Single-residue variants of a minibinder against a bacterial plasmid addiction system poison protein

The starting design was a helical minibinder of 84 residues that could not be placed reliably on its target, a bacterial plasmid addiction system poison protein. All structures and effects on binding described here came from calculation, and none was measured.

Target sequence: MKYQCIFTKNAEKEFSKIDSYQQKKIDTWIIHNLKNCIVPRQYGKSLSGQLQRYWSYRVGNYRIICEIDDENKRIYIMTIGHRSDIYDKMIREEDILYETEKIEDEY

Starting design: QYSAKGEELFERLIGFYKKYLKQDSPEAAAFARETIQRLVAEGKQAEVEAKIERIAELDAAGASDDEVEDAINAAFRFFNDFNQ

Computed backbone of the complex, before any changes:
Amino acid sequence: MKYQCIFTKNAEKEFSKIDSYQQKKIDTWIIHNLKNCIVPRQYGKSLSGQLQRYWSYRVGNYRIICEIDDENKRIYIMTIGHRSDIYDKMIREEDILYETEKIEDEY
Amino acid sequence: QYSAKGEELFERLIGFYKKYLKQDSPEAAAFARETIQRLVAEGKQAEVEAKIERIAELDAAGASDDEVEDAINAAFRFFNDFNQ
Repeated sequence: MKYQCIFTKNAEKEFSKIDSYQQKKIDTWIIHNLKNCIVPRQYGKSLSGQLQRYWSYRVGNYRIICEIDDENKRIYIMTIGHRSDIYDKMIREEDILYETEKIEDEY
Repeated sequence: QYSAKGEELFERLIGFYKKYLKQDSPEAAAFARETIQRLVAEGKQAEVEAKIERIAELDAAGASDDEVEDAINAAFRFFNDFNQ
């Protein structure tokens, strides 16, 4: 069974702030490695502490933060950002991550 | 038939995975093991060996953790593509 990859509105907003060169690298990585993947956890790693519900993928200096729904075979991209500040921002804005809407269109 | 060579290749790969990803993933391990065994059974052992040797080369050269992780990810992408 293959997983669908779905952006949230928060992830779309954060992705739009990233420069176009890095956007292309991140987009290419998602398409090649997450779209239609069989085992989403073959890459990346889980986060620790209060963020342990999230799975993190690395593309250069950027991180793609996901929730993996094994029951429905979906990878929800919750936010994307630079490694230097993404985790502190996730902690500060935890309510935004809980409330963000999943975009129904497949990525 | 279950191959001893396939198990050897699996153990090498998962050793690098644990060392560099610093995390256990039973799902990744099972996927890698089953896929390697199928690749060996289909006469594609050399392709698996090439992926593992690239990882081993970077590890021995003291390449950055990111470079080694990228090579590990390339091996798993190869497995994913084989199972398409």

Each round made one replacement in the parent, the best design up to that point, and a variant was carried forward only if it ranked higher.

In round 1, N80M in binder helix 4 was predicted to be deleterious. Neither Asn80 nor Met80 gave a dependable model of the complex, so no contact could account for the result.

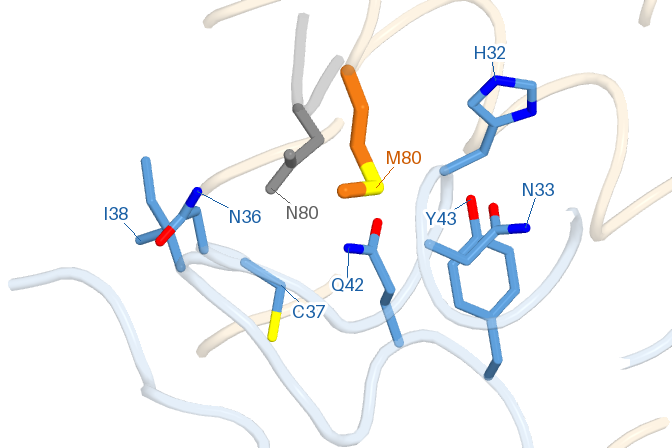
N80M with target His32, Asn33, Asn36, Cys37, Ile38, Gln42 and Tyr43, showing the old side chain in gray, the new one in orange and target residues in blue. Only one of the repeated predictions is pictured each time, with dashes for its possible hydrogen bonds; only those that persist from model to model count as bonds in the text.

Round 2 introduced A28V in helix 2, which was favored by the calculation. The binder now took up a defined position, with its Val28 against target Arg41 and Gln42. The branched side chain probably covered the aliphatic stems of these polar residues better than alanine could. This variant became the parent.

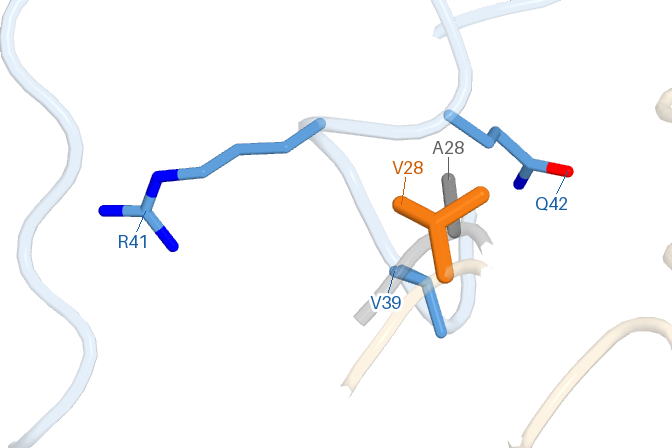
A28V with target Val39, Arg41 and Gln42.

F31Y, also in helix 2, was expected to hurt in round 3. Binder Phe31 had rested on target Ile38 and Val39, whereas Tyr31 kept only Val39. Binder Asn80 traded its hydrogen bond to the target Ile38 backbone for one to target Tyr43, and binder Gln84 lost its bond to target Lys2. Disengagement from Ile38 may have been the cost in this parent, which kept Phe31.

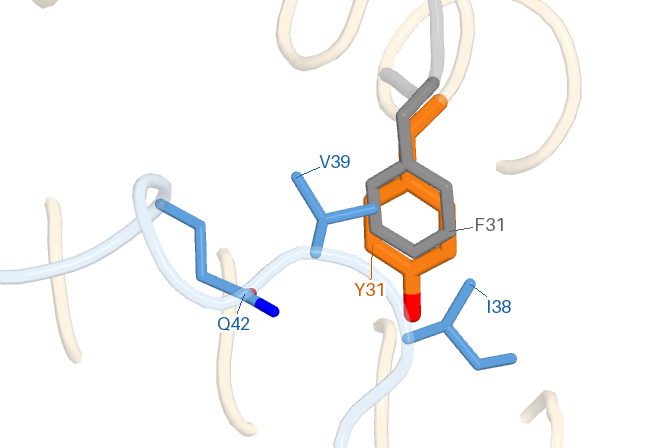
F31Y with target Ile38, Val39 and Gln42.

In round 4, N80Q was predicted to be beneficial. Binder Asn80 had touched target Ile38 and bonded to its backbone; Gln80 instead lay against target Cys37 and formed hydrogen bonds to target Gln42 and the Asn33 backbone. The extra methylene apparently brought the amide within reach of better partners, outweighing the lost contacts of binder Phe31 with target Ile38 and binder Gln84 with target Lys2. The parent became A28V+N80Q.

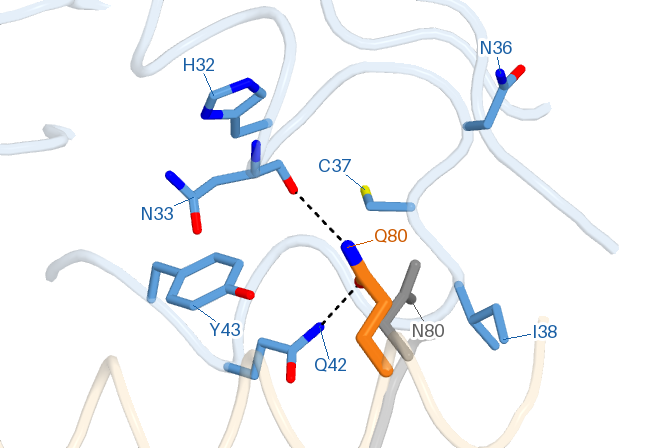
N80Q with target His32, Asn33, Asn36, Cys37, Ile38, Gln42 and Tyr43.

Round 5 tested Y17D in helix 1, and it was predicted to be severely damaging. Binder Tyr17 had hydrogen-bonded to the backbone of target Arg41, but Asp17 made no persistent target contact, and binder Arg77 no longer rested on target His32. Aspartate was presumably too short to span the gap and lacked the ring's bulk.

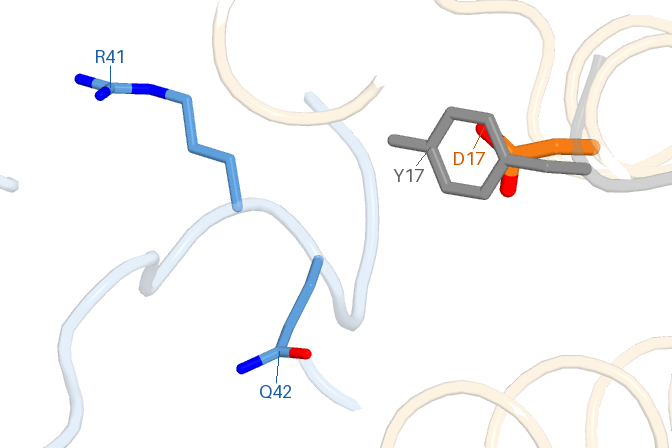
Y17D with target Arg41 and Gln42.

The calculation strongly disfavored L21W, the helix 1 replacement of round 6. Like leucine, binder Trp21 lay against target Lys45. It also bonded to the target Gly44 backbone, and the backbone of binder Tyr20 gained a bond to Lys45, but binder Gln23 lost its own bond to Gly44. The large indole may have displaced Gln23, at a cost the new hydrogen bonds did not repay.

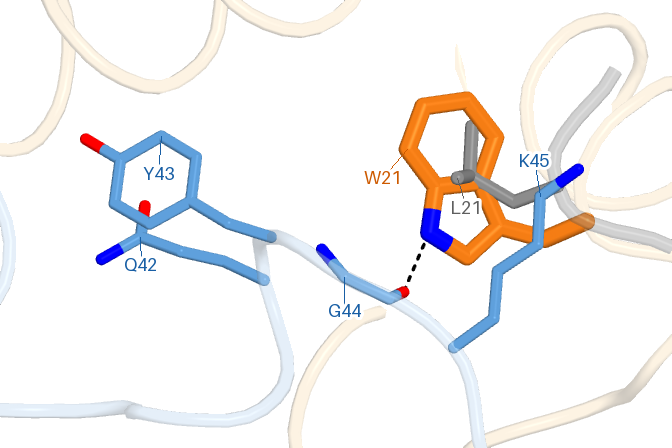
L21W with target Gln42, Tyr43, Gly44 and Lys45.

In round 7, E69Q in helix 4 was predicted to be highly deleterious. Binder Glu69 had formed salt bridges with target Lys45 and Arg58, whereas Gln69 only grazed Arg58, and binder Leu21 lost contact with Lys45. Glutamine is nearly the same size as glutamate, which pointed to the missing charge as the cause.

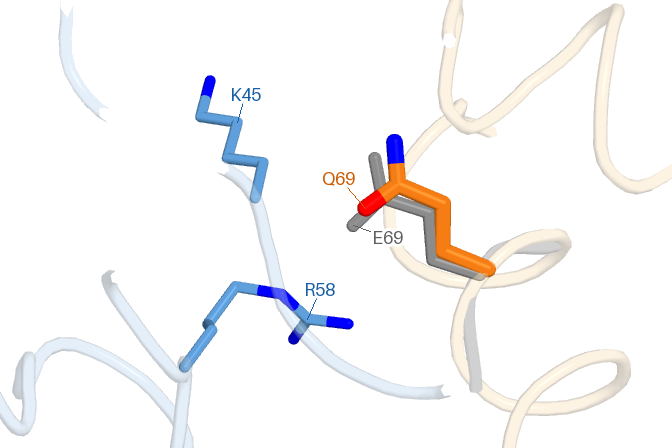
E69Q with target Lys45 and Arg58.

F76N, in the same helix, was expected to hurt in round 8. Binder Phe76 had leaned on target Gln42; Asn76 kept that contact, bonded to the Gln42 backbone and reached target Tyr43. Elsewhere, binder Gln23 shifted its bond from the backbone of target Gly44 to that of Arg41, and binder Val28 reached target Val39, while binder Tyr17 and Leu21 lost their respective links to target Arg41 and Lys45. The rearrangement suggested that the ring helped seat the wider interface.

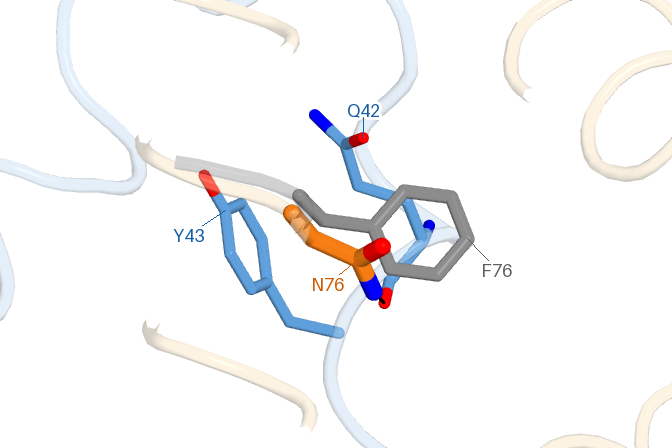
F76N with target Gln42 and Tyr43.

In round 9, F31A was predicted to be very damaging. Binder Phe31 had covered target Val39, and with alanine the complex could no longer be modelled reliably. A large side chain here seemed necessary to anchor helix 2.

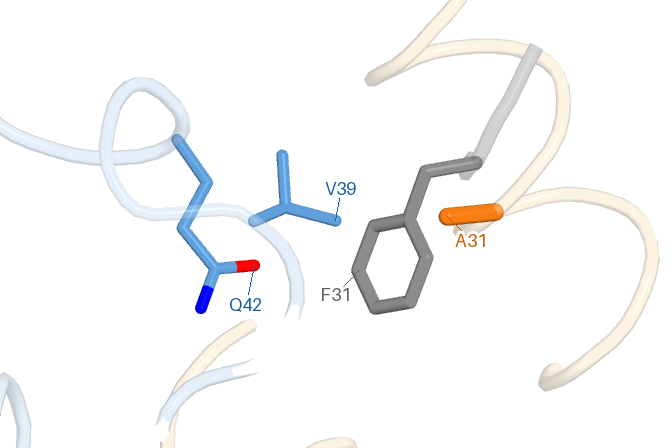
F31A with target Val39 and Gln42.

Round 10 placed Q23D in the loop after helix 1, and the calculation heavily disfavored it. Binder Gln23 had bonded to the target Gly44 backbone and touched target Trp55; the variant had no well-defined binding position. Aspartate is shorter and lacks the amide's hydrogen-bond donor, and either difference, or its charge, could have been responsible.

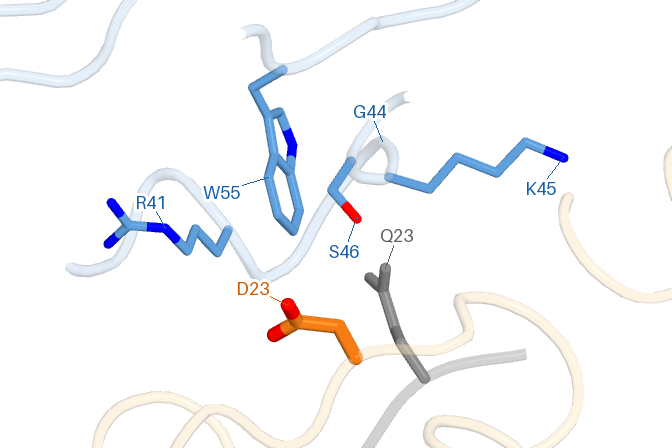
Q23D with target Arg41, Gly44, Lys45, Ser46 and Trp55.

At the binder's C terminus, Q84E was predicted to be deleterious in round 11. Gln84 had hydrogen-bonded to the backbone of target Asn36, whereas Glu84 merely brushed target Lys2 and Asn36, forming no salt bridge. New contacts from binder Phe76 and the Arg77 backbone to target Tyr43 evidently did not compensate.

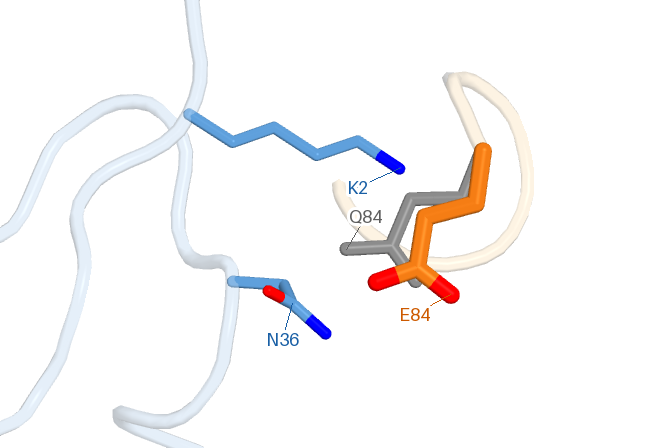
Q84E with target Lys2 and Asn36.

In round 12, L21M was predicted to be neutral. Binder Met21 lay along target Lys45 as leucine had, consistent with a site suited to a medium-sized nonpolar side chain. The parent kept Leu21.

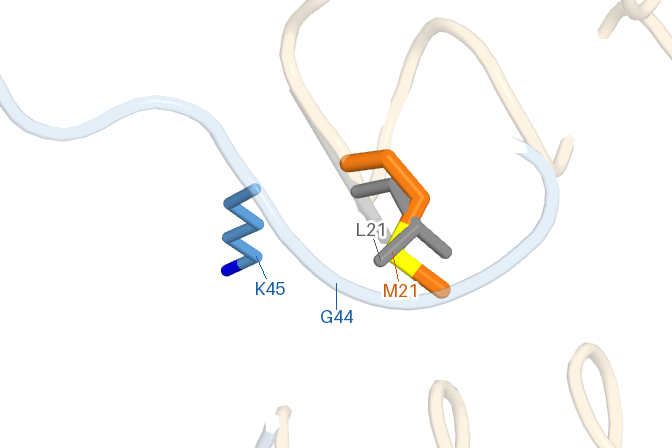
L21M with target Gly44 and Lys45.

Round 13 applied F31Y to the A28V+N80Q parent, where it was predicted to be advantageous. Binder Tyr31 retained the contact with target Val39 and added target Gln42, while binder Gln80 gained a hydrogen bond to target Tyr43. Lost were the links of binder Tyr17, Gln80 and Gln84 to target Arg41, Cys37 and Asn36, respectively. Only N80Q distinguished this parent from that of round 3, so the effect of tyrosine depended on position 80, perhaps because the contacts with target Ile38 had already been given up. Tyr31 was carried forward.

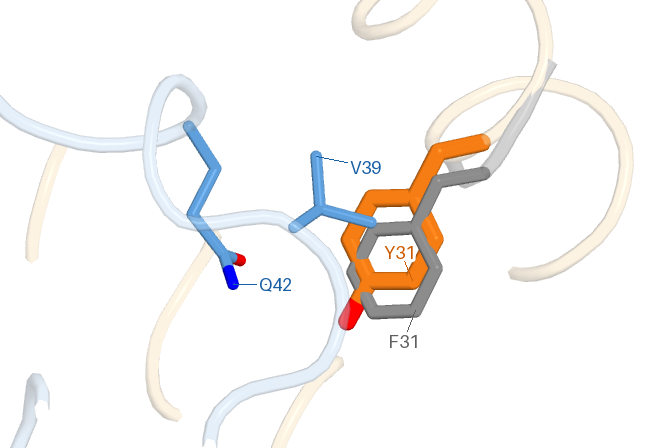
F31Y with target Val39 and Gln42.

E27P in helix 2 was expected to hurt badly in round 14. Binder Glu27 had touched target Val39 and formed a salt bridge with target Arg41; Pro27 scarcely reached Val39. Binder Tyr31 lost target Gln42 and binder Gln80 lost its bond to target Asn33, although binder Tyr17 regained its bond to Arg41. Besides removing the charge, proline may have distorted the helix.

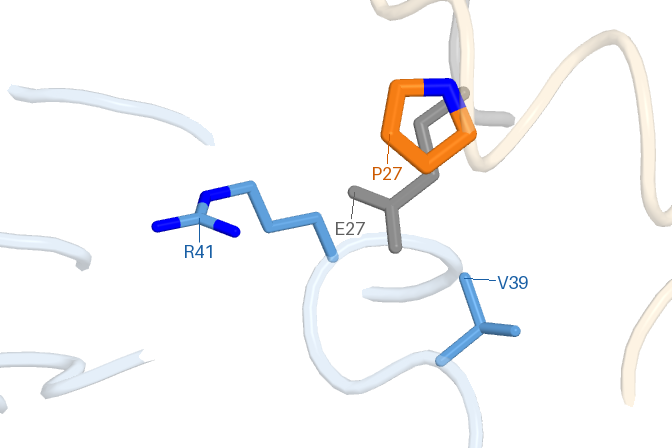
E27P with target Val39 and Arg41.

In round 15, E69W was strongly disfavored by the calculation. Binder Trp69 lay across target Gly44, Lys45 and Arg58, but the salt bridges were gone. Added surface contact appeared to be no substitute for charge pairing.

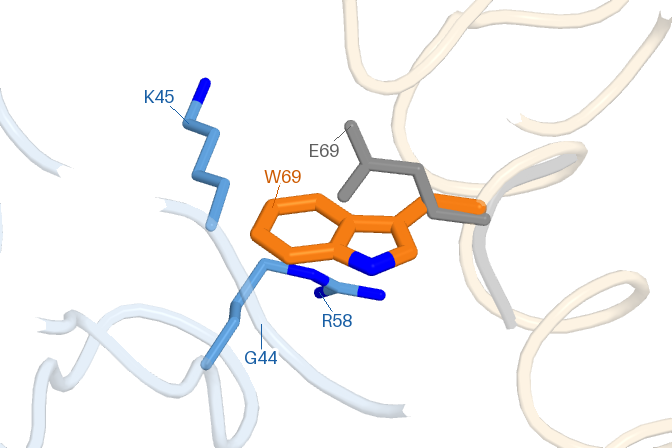
E69W with target Gly44, Lys45 and Arg58.

Q23D, made in the Tyr31 parent in round 16, was predicted to be highly damaging. Binder Gln23 had bonded to the backbones of target Gly44 and Ser46 and touched target Trp55. Asp23 bonded only to Ser46, and binder Glu27 lost its salt bridge with target Arg41. As in round 10, the short acid seemed a poor fit to this target loop.

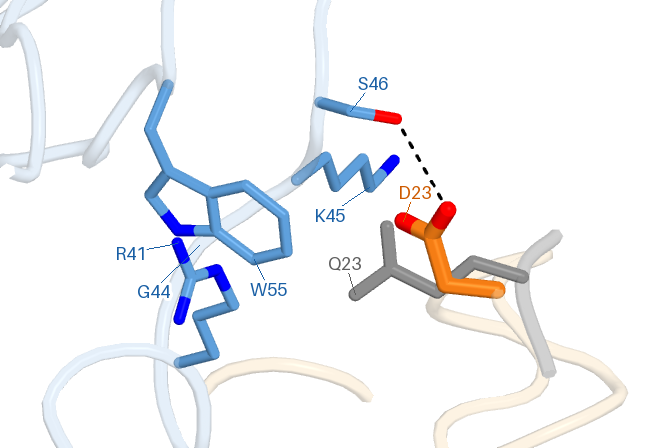
Q23D with target Arg41, Gly44, Lys45, Ser46 and Trp55.

In round 17, E69Q in the same parent was predicted to be deleterious, though less so than in round 7. The salt bridges to target Lys45 and Arg58 again gave way to a glancing contact with Arg58, and binder Leu21 again left Lys45. Glu69 may therefore also have held that lysine in place for Leu21.

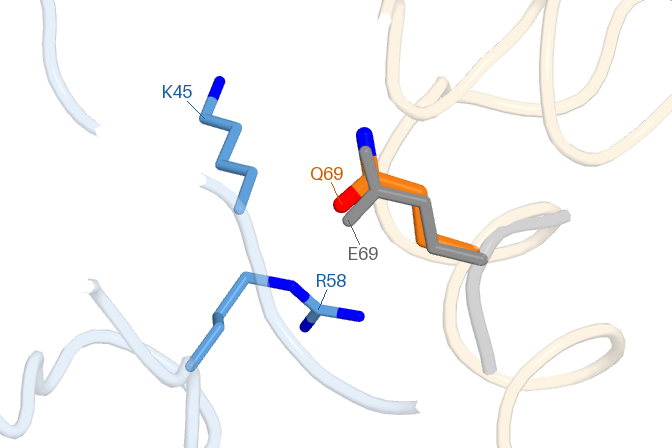
E69Q with target Lys45 and Arg58.

The best design was A28V+F31Y+N80Q from round 13, which ranked far above the start and had a confidently predicted interface.

Best design: QYSAKGEELFERLIGFYKKYLKQDSPEVAAYARETIQRLVAEGKQAEVEAKIERIAELDAAGASDDEVEDAINAAFRFFQDFNQ

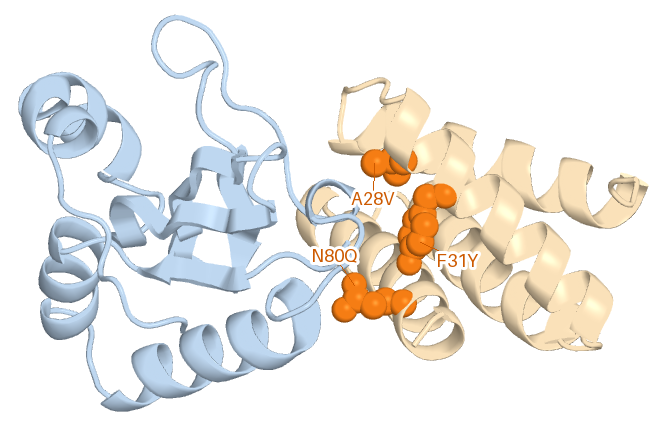
The whole A28V+F31Y+N80Q complex, with the target in pale blue, the binder in pale orange and the replaced side chains as orange spheres.

Overall, the predictions favored acidic binder side chains opposite the target's basic ones: Glu69 facing Lys45 and Arg58, and Glu27 facing Arg41. They favored nonpolar or aromatic surface nearby, with binder Leu21 or Met21 on target Lys45, Val28 on target Arg41 and Gln42, Phe76 on target Gln42, and a ring at position 31 on target Val39, tyrosine being preferred when Gln80 was present. Glutamine suited binder positions 23 and 80, where its long neutral side chain reached the target backbone. Binder Asp66 and Asp70 also paired with target Arg58, and binder Asn73 and Arg77 met target Tyr43 and His32, respectively, but these positions were not varied.

The predictions disfavored removing the charge at binder position 69, shrinking the rings at 17, 31 or 76, and placing tryptophan at 21, aspartate at 23, proline at 27, methionine at 80 or glutamate at 84. New hydrogen bonds alone did not ensure a better rank; the favored replacements were modest enlargements that left the salt bridges in place.